Mutating a nanobody against a Sulfurimonas PAS domain S-box protein

The target was a PAS domain S-box protein from Sulfurimonas, possibly just one domain of it: MEHDNHFEFSANSSKDGIWSYDILKQEFNLSKEWKKRLGFAQDEKLGYFDYLGLIPDENRFDHHNAMHDVLENHSGELEYVHFTIQYPLITKSGEELEIEDIGNIFFNDDKKPVKIAGFHRDITNR

The starting binder was this nanobody, numbered sequentially along the chain: QVQLQESGGGLVQAGGSLRLSCAASGNTFGLKDLGWYRQAPGKEREFVAAISENGSTFYADSVKGRFTISRDNAKNTVYLQMNSLKPEDTAVYYCASALRPYWGQGTQVTVSS

Folding the sequences together gives this model.
Amino acid sequence: MEHDNHFEFSANSSKDGIWSYDILKQEFNLSKEWKKRLGFAQDEKLGYFDYLGLIPDENRFDHHNAMHDVLENHSGELEYVHFTIQYPLITKSGEELEIEDIGNIFFNDDKKPVKIAGFHRDITNR
Amino acid sequence: QVQLQESGGGLVQAGGSLRLSCAASGNTFGLKDLGWYRQAPGKEREFVAAISENGSTFYADSVKGRFTISRDNAKNTVYLQMNSLKPEDTAVYYCASALRPYWGQGTQVTVSS
């Protein structure tokens, strides 16, 4: 999925990240500049748990459990379900951020979730 | 899609050890992000431990220092070594990919005092 736009060339693009997770293939993707900002090498294989590892222990699995709850307890009568969650994040270099994670869970014709896509918005100074 | 099967549960006395296995099968090799979760009677399912695609490991505070997650890619298997077990560890244990929409039957672990 391409959510990139002209903001990759602006200060807002450098603060916000595009992410996706293909549930069937178990593939996690971060936009190039966001991956770099977080401290991951561009050729580094990256799983969803590697991203969660940047979230402090006390916040890490509240977000993860909330995502599982939406995935398990929604019948999928809609083509997608929207979510928003906020959490702290510490980059690999030690930069402390506050993230607003805004996205959608997409369902197939059998009402099973197949993809998640969204934005990691840096709201640290908001 | 990869199918995951938990095994290795059982009855053990407090202070004892168990090793759980999560075996992958299907038409594709390779384990990706895998996590262990547990659910005790009357409680919500909670995260226990995970091993990431890059090999990093993560643990819930309640199990740090007692449980160890590891991976054997040749056997397509992830293990959870559980030491110094406590009655509070009694639960059904499940393995899953990072954002799995459905859960299997799991494997029962019962720790008696």

All structures were computer models, and all effects on binding were predicted from them rather than measured.

1. The first candidate carried Leu99Phe in the binder's CDR3 loop, where leucine rested against the target's Tyr21, Tyr48 and Leu71. Think of Leu99Phe as a neutral mutation for predicted binding. The phenylalanine kept those neighbors and also reached target His64, Met67 and Ile116. This largely hydrophobic pocket apparently had room for a ring, but touching more of it brought no clear benefit, and the starting design was kept.

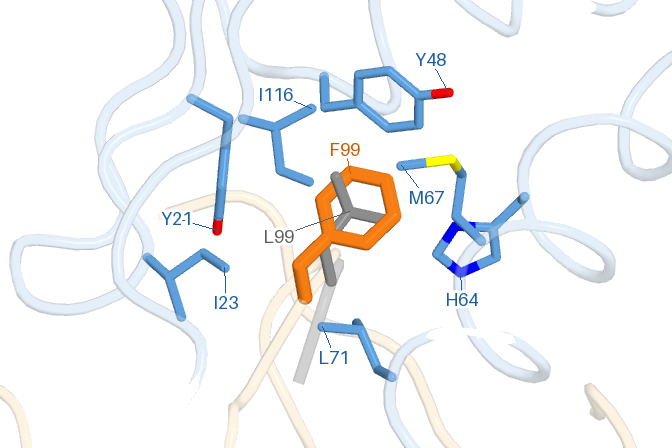
Leu99Phe is shown with the old side chain in gray, the new one in orange, and target residues, including Tyr21, Tyr48 and Leu71, in blue. These views use one predicted model apiece and draw its polar contacts as dashes; the text follows the consensus of the predictions, so the two can differ.

2. Arg100Glu reversed the charge of a CDR3 residue whose backbone hydrogen-bonded to target His68. It seemed from the prediction that this variant bound more strongly than the starting design. The glutamate only grazed target Gln26 and His68, so direct contacts did not explain the gain, although longer-range electrostatics may have contributed. Arg100Glu was carried forward.

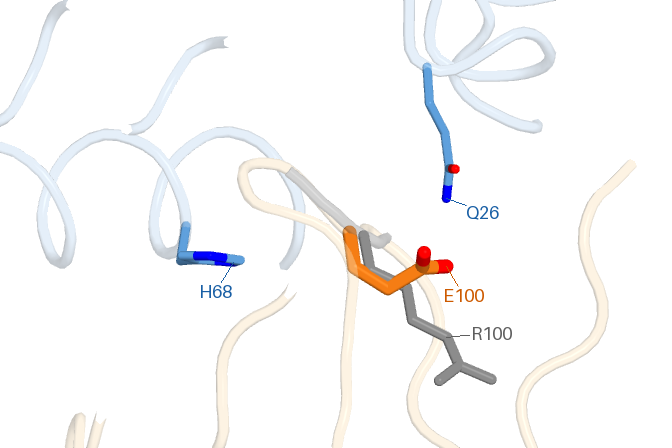
Arg100Glu is shown beside target Gln26 and His68.

3. Ala50Ile enlarged a CDR2 side chain that lay against target Phe49. The prediction for Ala50Ile on the target: a probable wash. Isoleucine met the same ring and found no new partner, suggesting that extra hydrophobic bulk was tolerated here but had little to do. Alanine stayed.

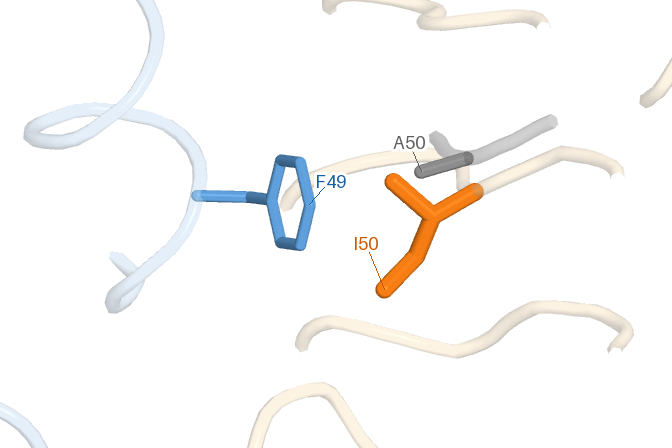
Ala50Ile is shown with target Phe49.

4. Leu34Ile/Gly35Met/Glu53Lys/Ser56Lys altered CDR1 and CDR2. The binder's Leu34 and Gly35 had skimmed target Phe49, its Glu53 had leaned on target Lys45 and Leu46, and its Ser56 had brushed target Asp50. Status of this candidate: predicted affinity greatly diminished versus the best design so far. The new Met35 pressed on target Phe49 and His64, Lys53 bonded to the backbone of target Gln26, and CDR3 lost contacts with target His68 and Ile23. Methionine's bulk or the added positive charges may have unsettled the fit, but neither was tested alone.

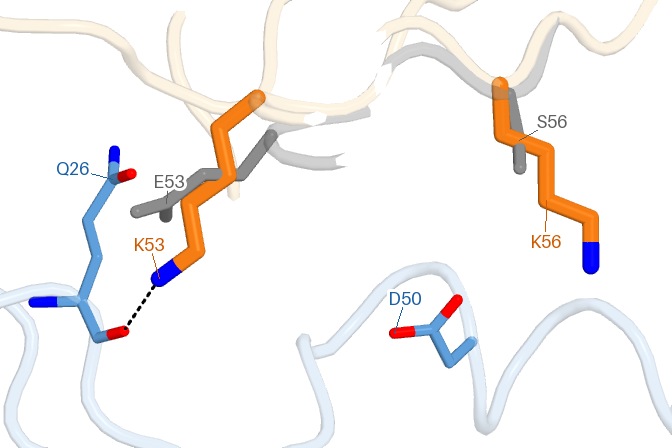
Glu53Lys/Ser56Lys is shown with target Gln26 and Asp50, with the old binder overlaid on the new pose.

5. Ser97Lys put a long, charged side chain into CDR3, where serine touched target Gln26. The variant was compared with the best design so far, and its predicted binding was judged equivalent. Lysine still lay against Gln26. CDR1 gained hydrogen bonds to that residue while other loops lost contacts with target Lys45 and Ile23, changes that may have offset each other. The mutation was not kept.

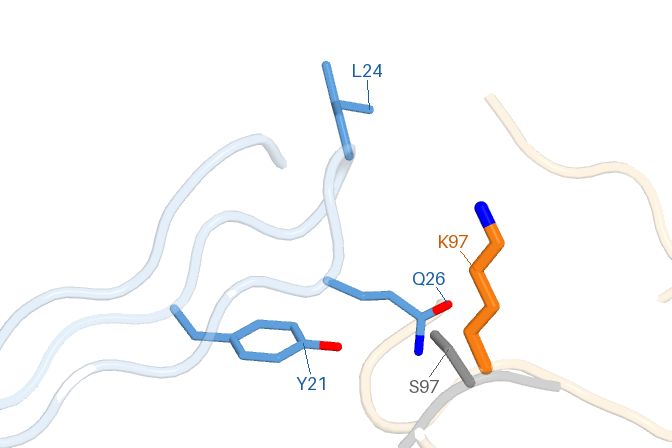
Ser97Lys is shown among target Tyr21, Leu24 and Gln26.

6. Next came Ser52Thr/Glu53Gln/Ser56Val/Ala98Arg. In CDR2, Ser52 had hydrogen-bonded to target Asp50, Ser56 had grazed it, and Glu53 had touched target Lys45 and Leu46. In CDR3, Ala98 had nestled against target Tyr48 and Phe49, its backbone bonded to target His68. Predicted consequence of these mutations: severely weakened binding. The complex could not be modelled reliably, leaving the new contacts unknown. Arginine may have been too large for alanine's place beside the aromatic rings, though the other mutations could also have mattered.

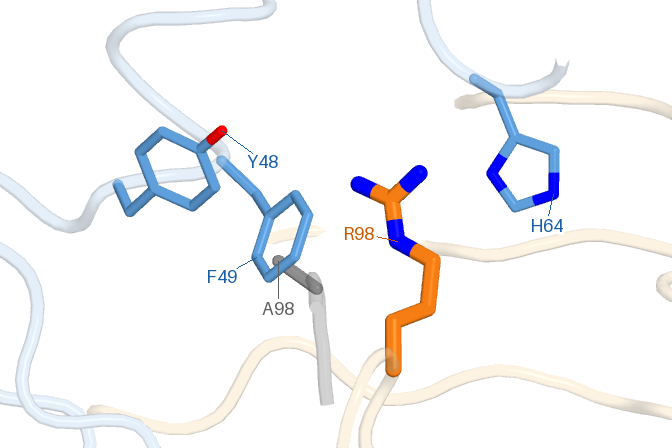
Ala98Arg is shown with target Tyr48, Phe49 and His64.

7. Asn54Ile/Leu99Phe/Glu100Gly/Pro101Ala spanned CDR2 and CDR3. The binder's Asn54 had hydrogen-bonded with target Glu44, Lys45 and Asp50, and its Leu99 had occupied the hydrophobic pocket. Its Glu100 had skimmed target Gln26 and His68, and its Pro101 had rested on target Ile23 and Pro113. Think of this combination as neutral for predicted binding. Ile54 reached target Leu46 and Phe99 reached target Trp19, while Gly100 and Ala101 made little contact. Gains and losses may have cancelled, and none of the mutations was adopted.

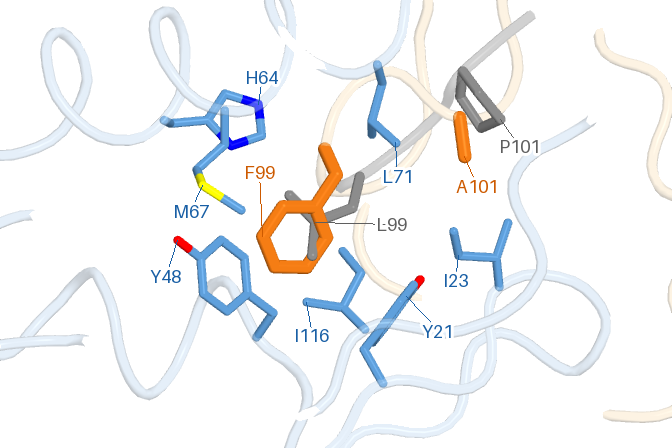
Leu99Phe/Pro101Ala is shown with target residues including Tyr21, Ile23, Tyr48 and Leu71.

8. Phe58Gly replaced a CDR2 ring that lay across target Phe49, Gly53 and Arg60. It seemed from the model that this variant bound far less strongly than the best design so far. Glycine made no lasting contact with the target. As the only mutation, it pointed to the ring's packing as a major support of the interface, though glycine's flexibility may also have loosened the binder.

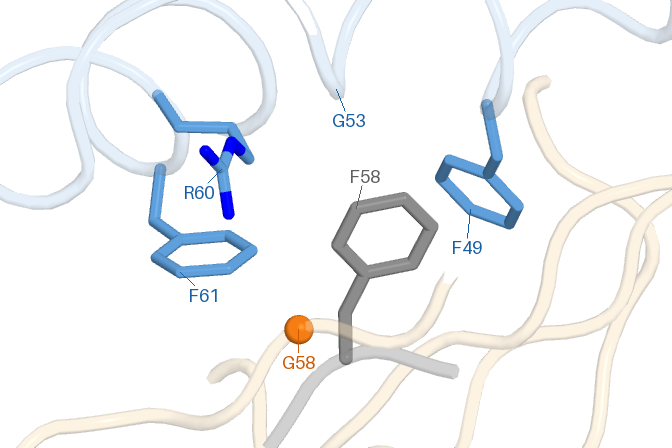
Phe58Gly is shown with target Phe49, Gly53, Arg60 and Phe61.

9. Ala50Lys changed the CDR2 alanine that sat against target Phe49. The prediction for Ala50Lys on the target: probable impairment, and a large one. No dependable bound arrangement emerged. Since isoleucine had been tolerated here, the likely problem was lysine's length or the cost of burying its charge against a hydrophobic surface.

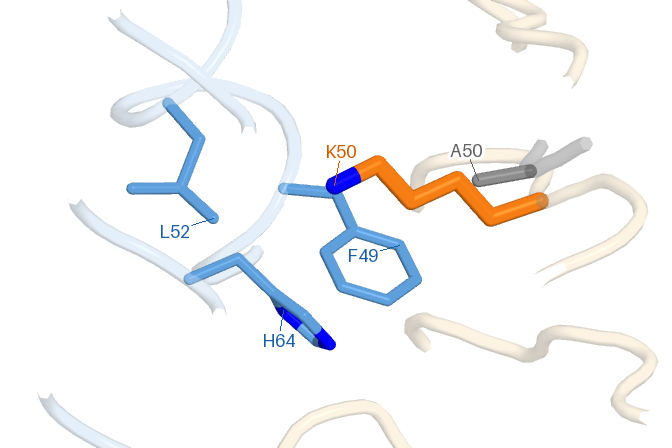
Ala50Lys is shown near target Phe49, Leu52 and His64.

10. Asn54Leu exchanged a polar CDR2 side chain for a hydrophobic one of similar size. Asparagine had hydrogen-bonded to target Glu44 and the backbone of target Lys45. Status of Asn54Leu: predicted affinity improved over the best design so far. Leucine gave up those bonds and settled against target Phe40, Glu44, Leu46 and Asp50, keeping the bond from its own backbone to Asp50. Covering nonpolar surface was probably worth more than hydrogen bonds that water could also supply. Asn54Leu was carried forward alongside Arg100Glu.

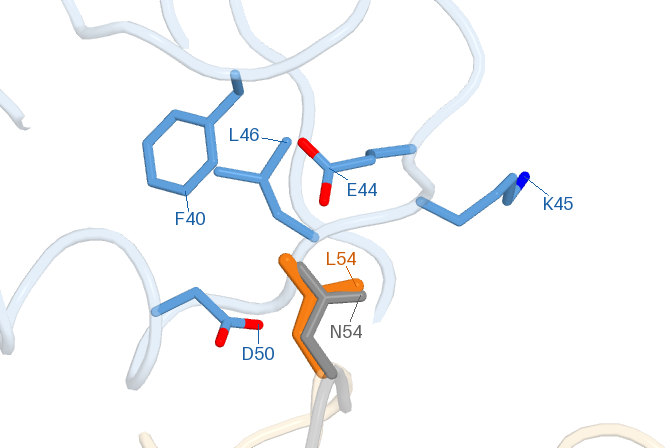
Asn54Leu is shown with target Phe40, Glu44, Lys45, Leu46 and Asp50.

11. Leu99Phe was tried on the updated binder, whose leucine touched target Tyr21, Tyr48 and Leu71. The variant was weighed against the best design so far, and its computed binding was judged equivalent. The ring again extended to target Met67 and Ile116, suggesting once more that either side chain served the pocket adequately. Leucine remained.

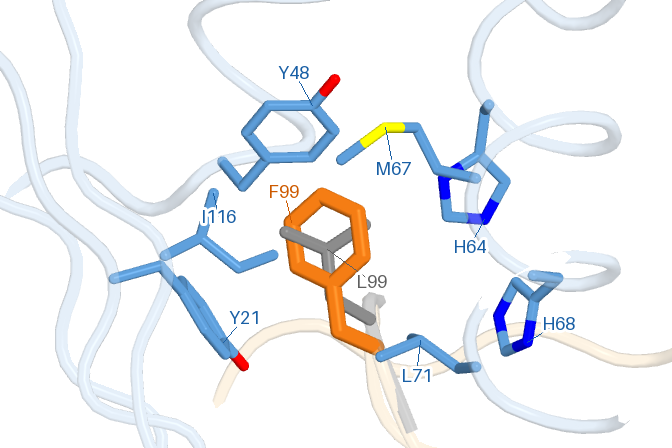
Leu99Phe is shown with target residues including Tyr21, Tyr48, Met67 and Ile116.

12. Ser97Asn placed an amide where the CDR3 serine met target Gln26. Expected consequence of Ser97Asn: preserved binding. Asparagine added a hydrogen bond to Gln26, but this probably just replaced bonds that both groups would otherwise make with water. The mutation was not taken up.

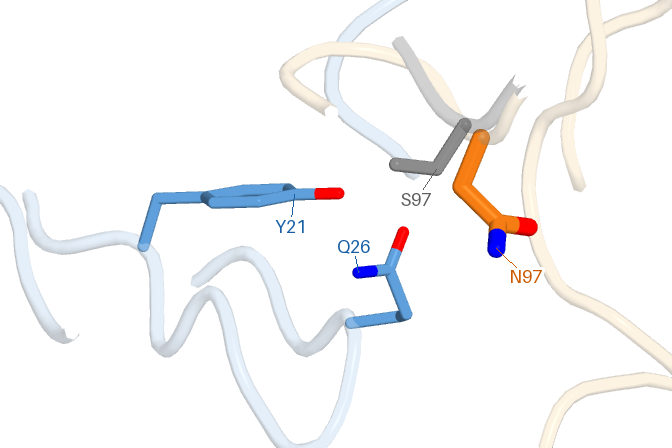
Ser97Asn is shown beside target Tyr21 and Gln26.

13. Ser52Ile/Ser97Val/Leu99Tyr/Pro101Asp replaced the binder serines that contacted target Asp50 and Gln26, the pocket leucine, and the proline on target Ile23 and Pro113. Think of this set as a steep downgrade to predicted binding. The binder could not be placed with any certainty. Losing the serine's hydrogen bond to Asp50, or bringing a hydroxyl and a charge onto hydrophobic surfaces, could each have contributed.

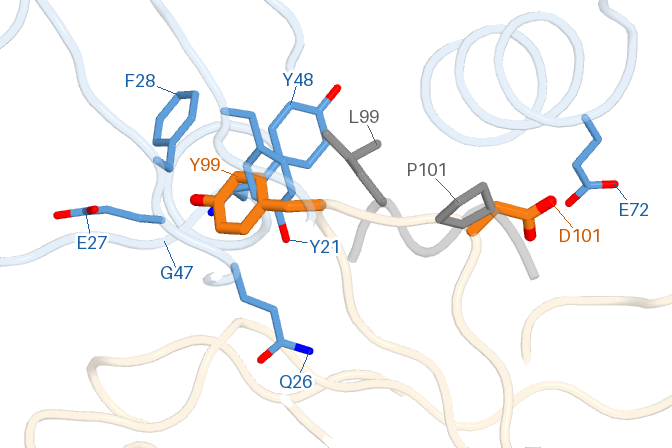
Leu99Tyr/Pro101Asp is overlaid on the earlier design's pose, with target residues including Tyr21, Gln26, Tyr48 and Glu72.

14. Lys32Tyr/Leu34Arg/Phe58Asp/Pro101Leu involved all three binding loops. In CDR1, Lys32 had touched target Gln26 and Leu34 had grazed target Phe49. The binder's Phe58 had covered target Phe49, Gly53 and Arg60, and its Pro101 had met target Ile23 and Pro113. It seemed from the prediction that this variant bound much less strongly than the best design so far. The model gave no trustworthy contacts. Removing the Phe58 ring was a plausible cause, given Phe58Gly, but the other mutations could not be cleared.

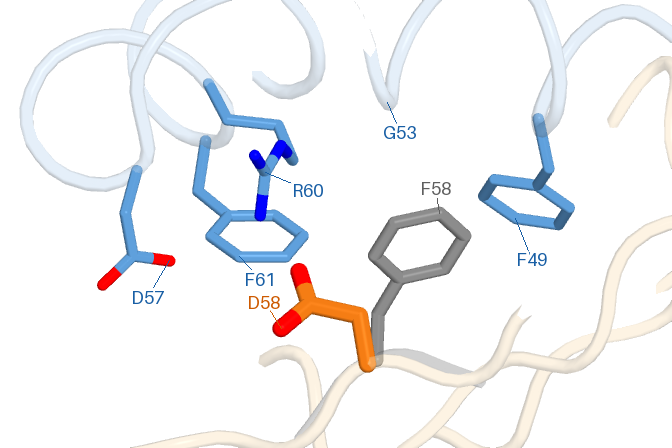
Phe58Asp is overlaid on the earlier design's pose, with target Phe49, Gly53, Asp57, Arg60 and Phe61.

15. Pro101Ala, alone this time, trimmed the CDR3 residue resting on target Ile23 and Pro113. The prediction for Pro101Ala on the target: a probable wash. Alanine held on to Ile23 only. The binder's Tyr102 gained a hydrogen bond to the backbone of target Leu24, while its framework lost polar links to target His64 and Glu72. The interface appeared to adjust at little net cost, and proline stayed.

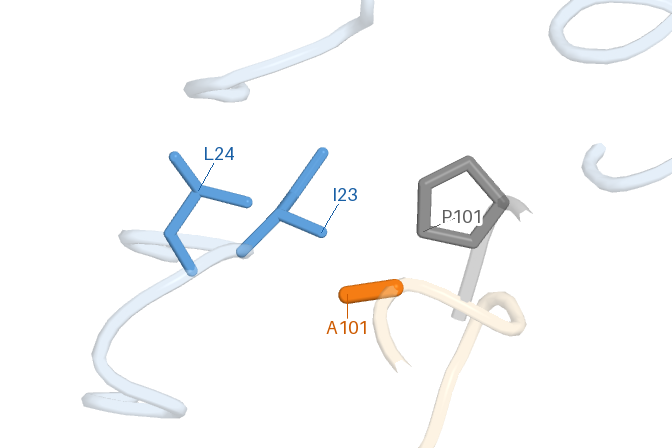
Pro101Ala is shown with target Ile23 and Leu24, with the old binder overlaid on the new pose.

16. Phe29Met/Asp33Gln/Ser52Arg/Gly55Asn changed CDR1 and CDR2. The binder's Asp33 had hydrogen-bonded to the backbone of target Tyr48 and Phe49, and its Ser52 to target Asp50, while its Phe29 and Gly55 had made little or no contact. Status of this candidate: predicted affinity sharply diminished versus the best design so far. Gln33 bonded to target Gln26, Phe49 and Asp50 but not Tyr48, and Arg52 touched Asp50 without the serine's bond. The binder shifted, losing the salt bridge from its Arg45 to target Glu72. The longer side chains at 33 and 52 may have pushed it out of place.

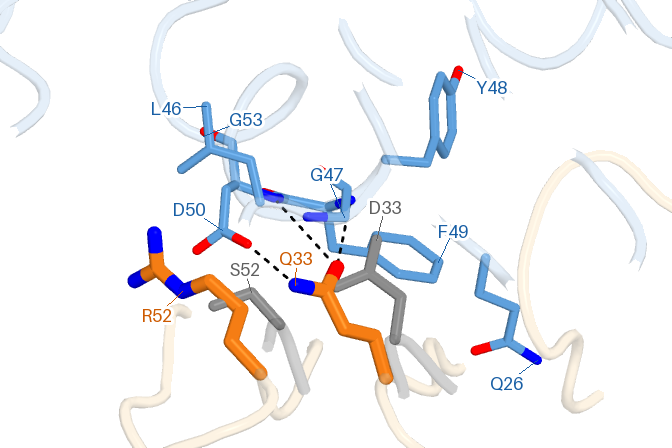
Asp33Gln/Ser52Arg is shown with target residues including Gln26, Tyr48, Phe49 and Asp50.

17. In Gly30Pro/Ile51Trp/Ser52Asn/Ala98Thr, the binder's original Gly30 and Ile51 had only brushed target Gln26 and Phe49, respectively. Its Ser52 had bonded to target Asp50, and its Ala98 had sat against target Tyr48 and Phe49. The variant was assessed against the best design so far, and its predicted binding was judged far worse. Its position on the target was too uncertain to interpret. As in candidate 6, positions 52 and 98 had both grown, which suggested crowding without showing where.

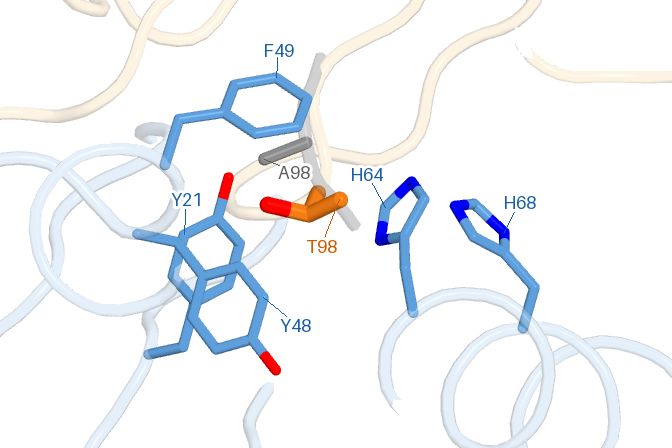
Ala98Thr is overlaid on the earlier design's pose, with target residues including Tyr48, Phe49 and His68.

18. Asp33Glu/Ile51Leu/Leu54Phe/Leu99Ile changed shapes more than chemistry. The binder's Asp33 had gripped the backbone of target Tyr48 and Phe49, and its Ile51 had skimmed Phe49. Its Leu54 had covered the patch around target Phe40 and Leu46, and its Leu99 had sat in the pocket. Predicted consequence of these mutations: weakened binding. Glu33 kept the backbone bonds, but Phe54 touched only target Lys45 and Leu46, and Ile99 lost target Leu71 while gaining other neighbors. The binder shifted and its framework lost contacts, including the salt bridge to target Glu72. Similar chemistry apparently did not ensure a similar fit.

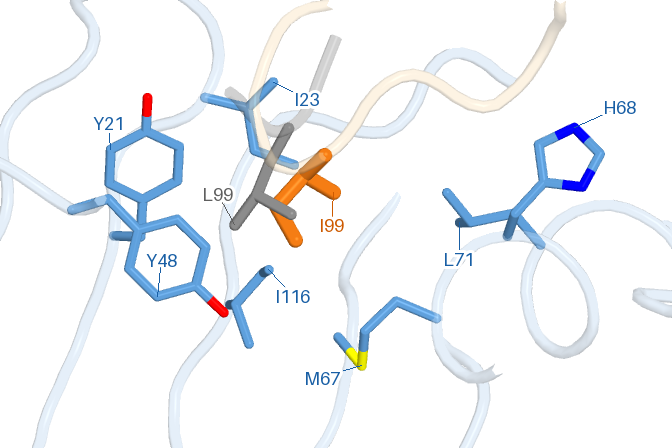
Leu99Ile is shown with target residues including Tyr21, Ile23, Tyr48 and Leu71.

19. Leu34Glu/Ser97Thr/Leu99Phe/Tyr102Asp fell mostly in CDR3. The binder's Leu34 had grazed target Phe49, its Ser97 had touched target Gln26, its Leu99 had occupied the pocket, and its Tyr102 had lain on target Lys112 and Pro113. Think of this combination as an upgrade to predicted binding. Asp102 formed a salt bridge with Lys112, and Phe99 added contacts with target Ile23, Met67 and Ile116. Thr97 stayed against Gln26, while Glu34 hardly met the target. Since Leu99Phe alone had been neutral, the salt bridge was a plausible contributor, but no candidate isolated it. All four mutations were kept.

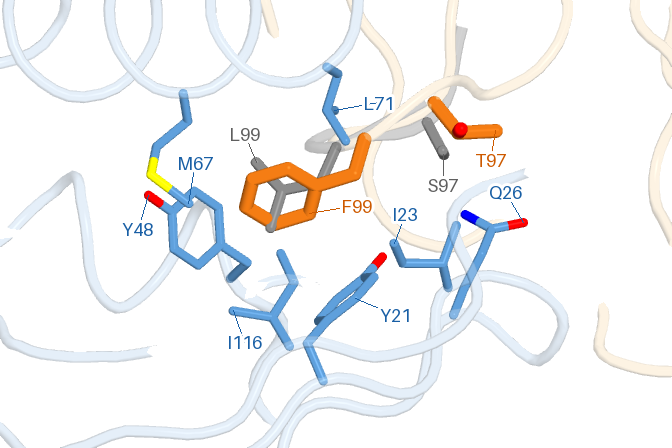
Ser97Thr/Leu99Phe is shown with target residues including Tyr21, Gln26, Tyr48 and Ile116.

The best design overall carried Leu34Glu/Asn54Leu/Ser97Thr/Leu99Phe/Arg100Glu/Tyr102Asp. Its interface was modelled with confidence, and it was predicted to bind far better than the starting nanobody.

Its sequence was: QVQLQESGGGLVQAGGSLRLSCAASGNTFGLKDEGWYRQAPGKEREFVAAISELGSTFYADSVKGRFTISRDNAKNTVYLQMNSLKPEDTAVYYCATAFEPDWGQGTQVTVSS

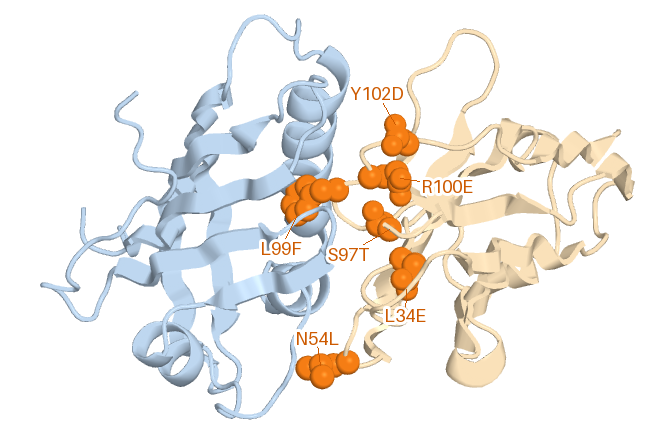
The whole final complex is shown with the target in pale blue, the binder in pale orange, and the side chains that differ from the start as orange spheres.

The predictions favored a binder that fitted closely around the target's Tyr48, Phe49 and Asp50. On the binder, this meant an aromatic ring at 58, a nonpolar residue such as alanine or isoleucine at 50, and short side chains nearby: Asp33 bonding to the target backbone, Ser52 bonding to target Asp50, and Ala98 tucked against the rings. The case for those last three was less direct, because they were only mutated in groups. The binder's framework, never varied, completed the interface, with Tyr37 on target His64, Phe47 on target Phe61, Lys64 paired with target Asp57, and Arg45 and Trp103 engaging target Glu72.

Around that core, the models preferred leucine at binder position 54, against target Leu46, and glutamate over arginine at 100. Either leucine or phenylalanine at 99 suited the pocket lined by target Tyr21, Tyr48 and Leu71. An acid at binder position 102, facing target Lys112, looked useful but was never tested alone. Positions 97 and 101 tolerated the single changes tried without rewarding them.

Above all, the predictions argued against removing the binder's ring at 58 or placing lysine at 50, and more tentatively against enlarging its residues at 33, 52 or 98. They favored preserving that close fit, since an extra contact or hydrogen bond did not by itself improve predicted binding.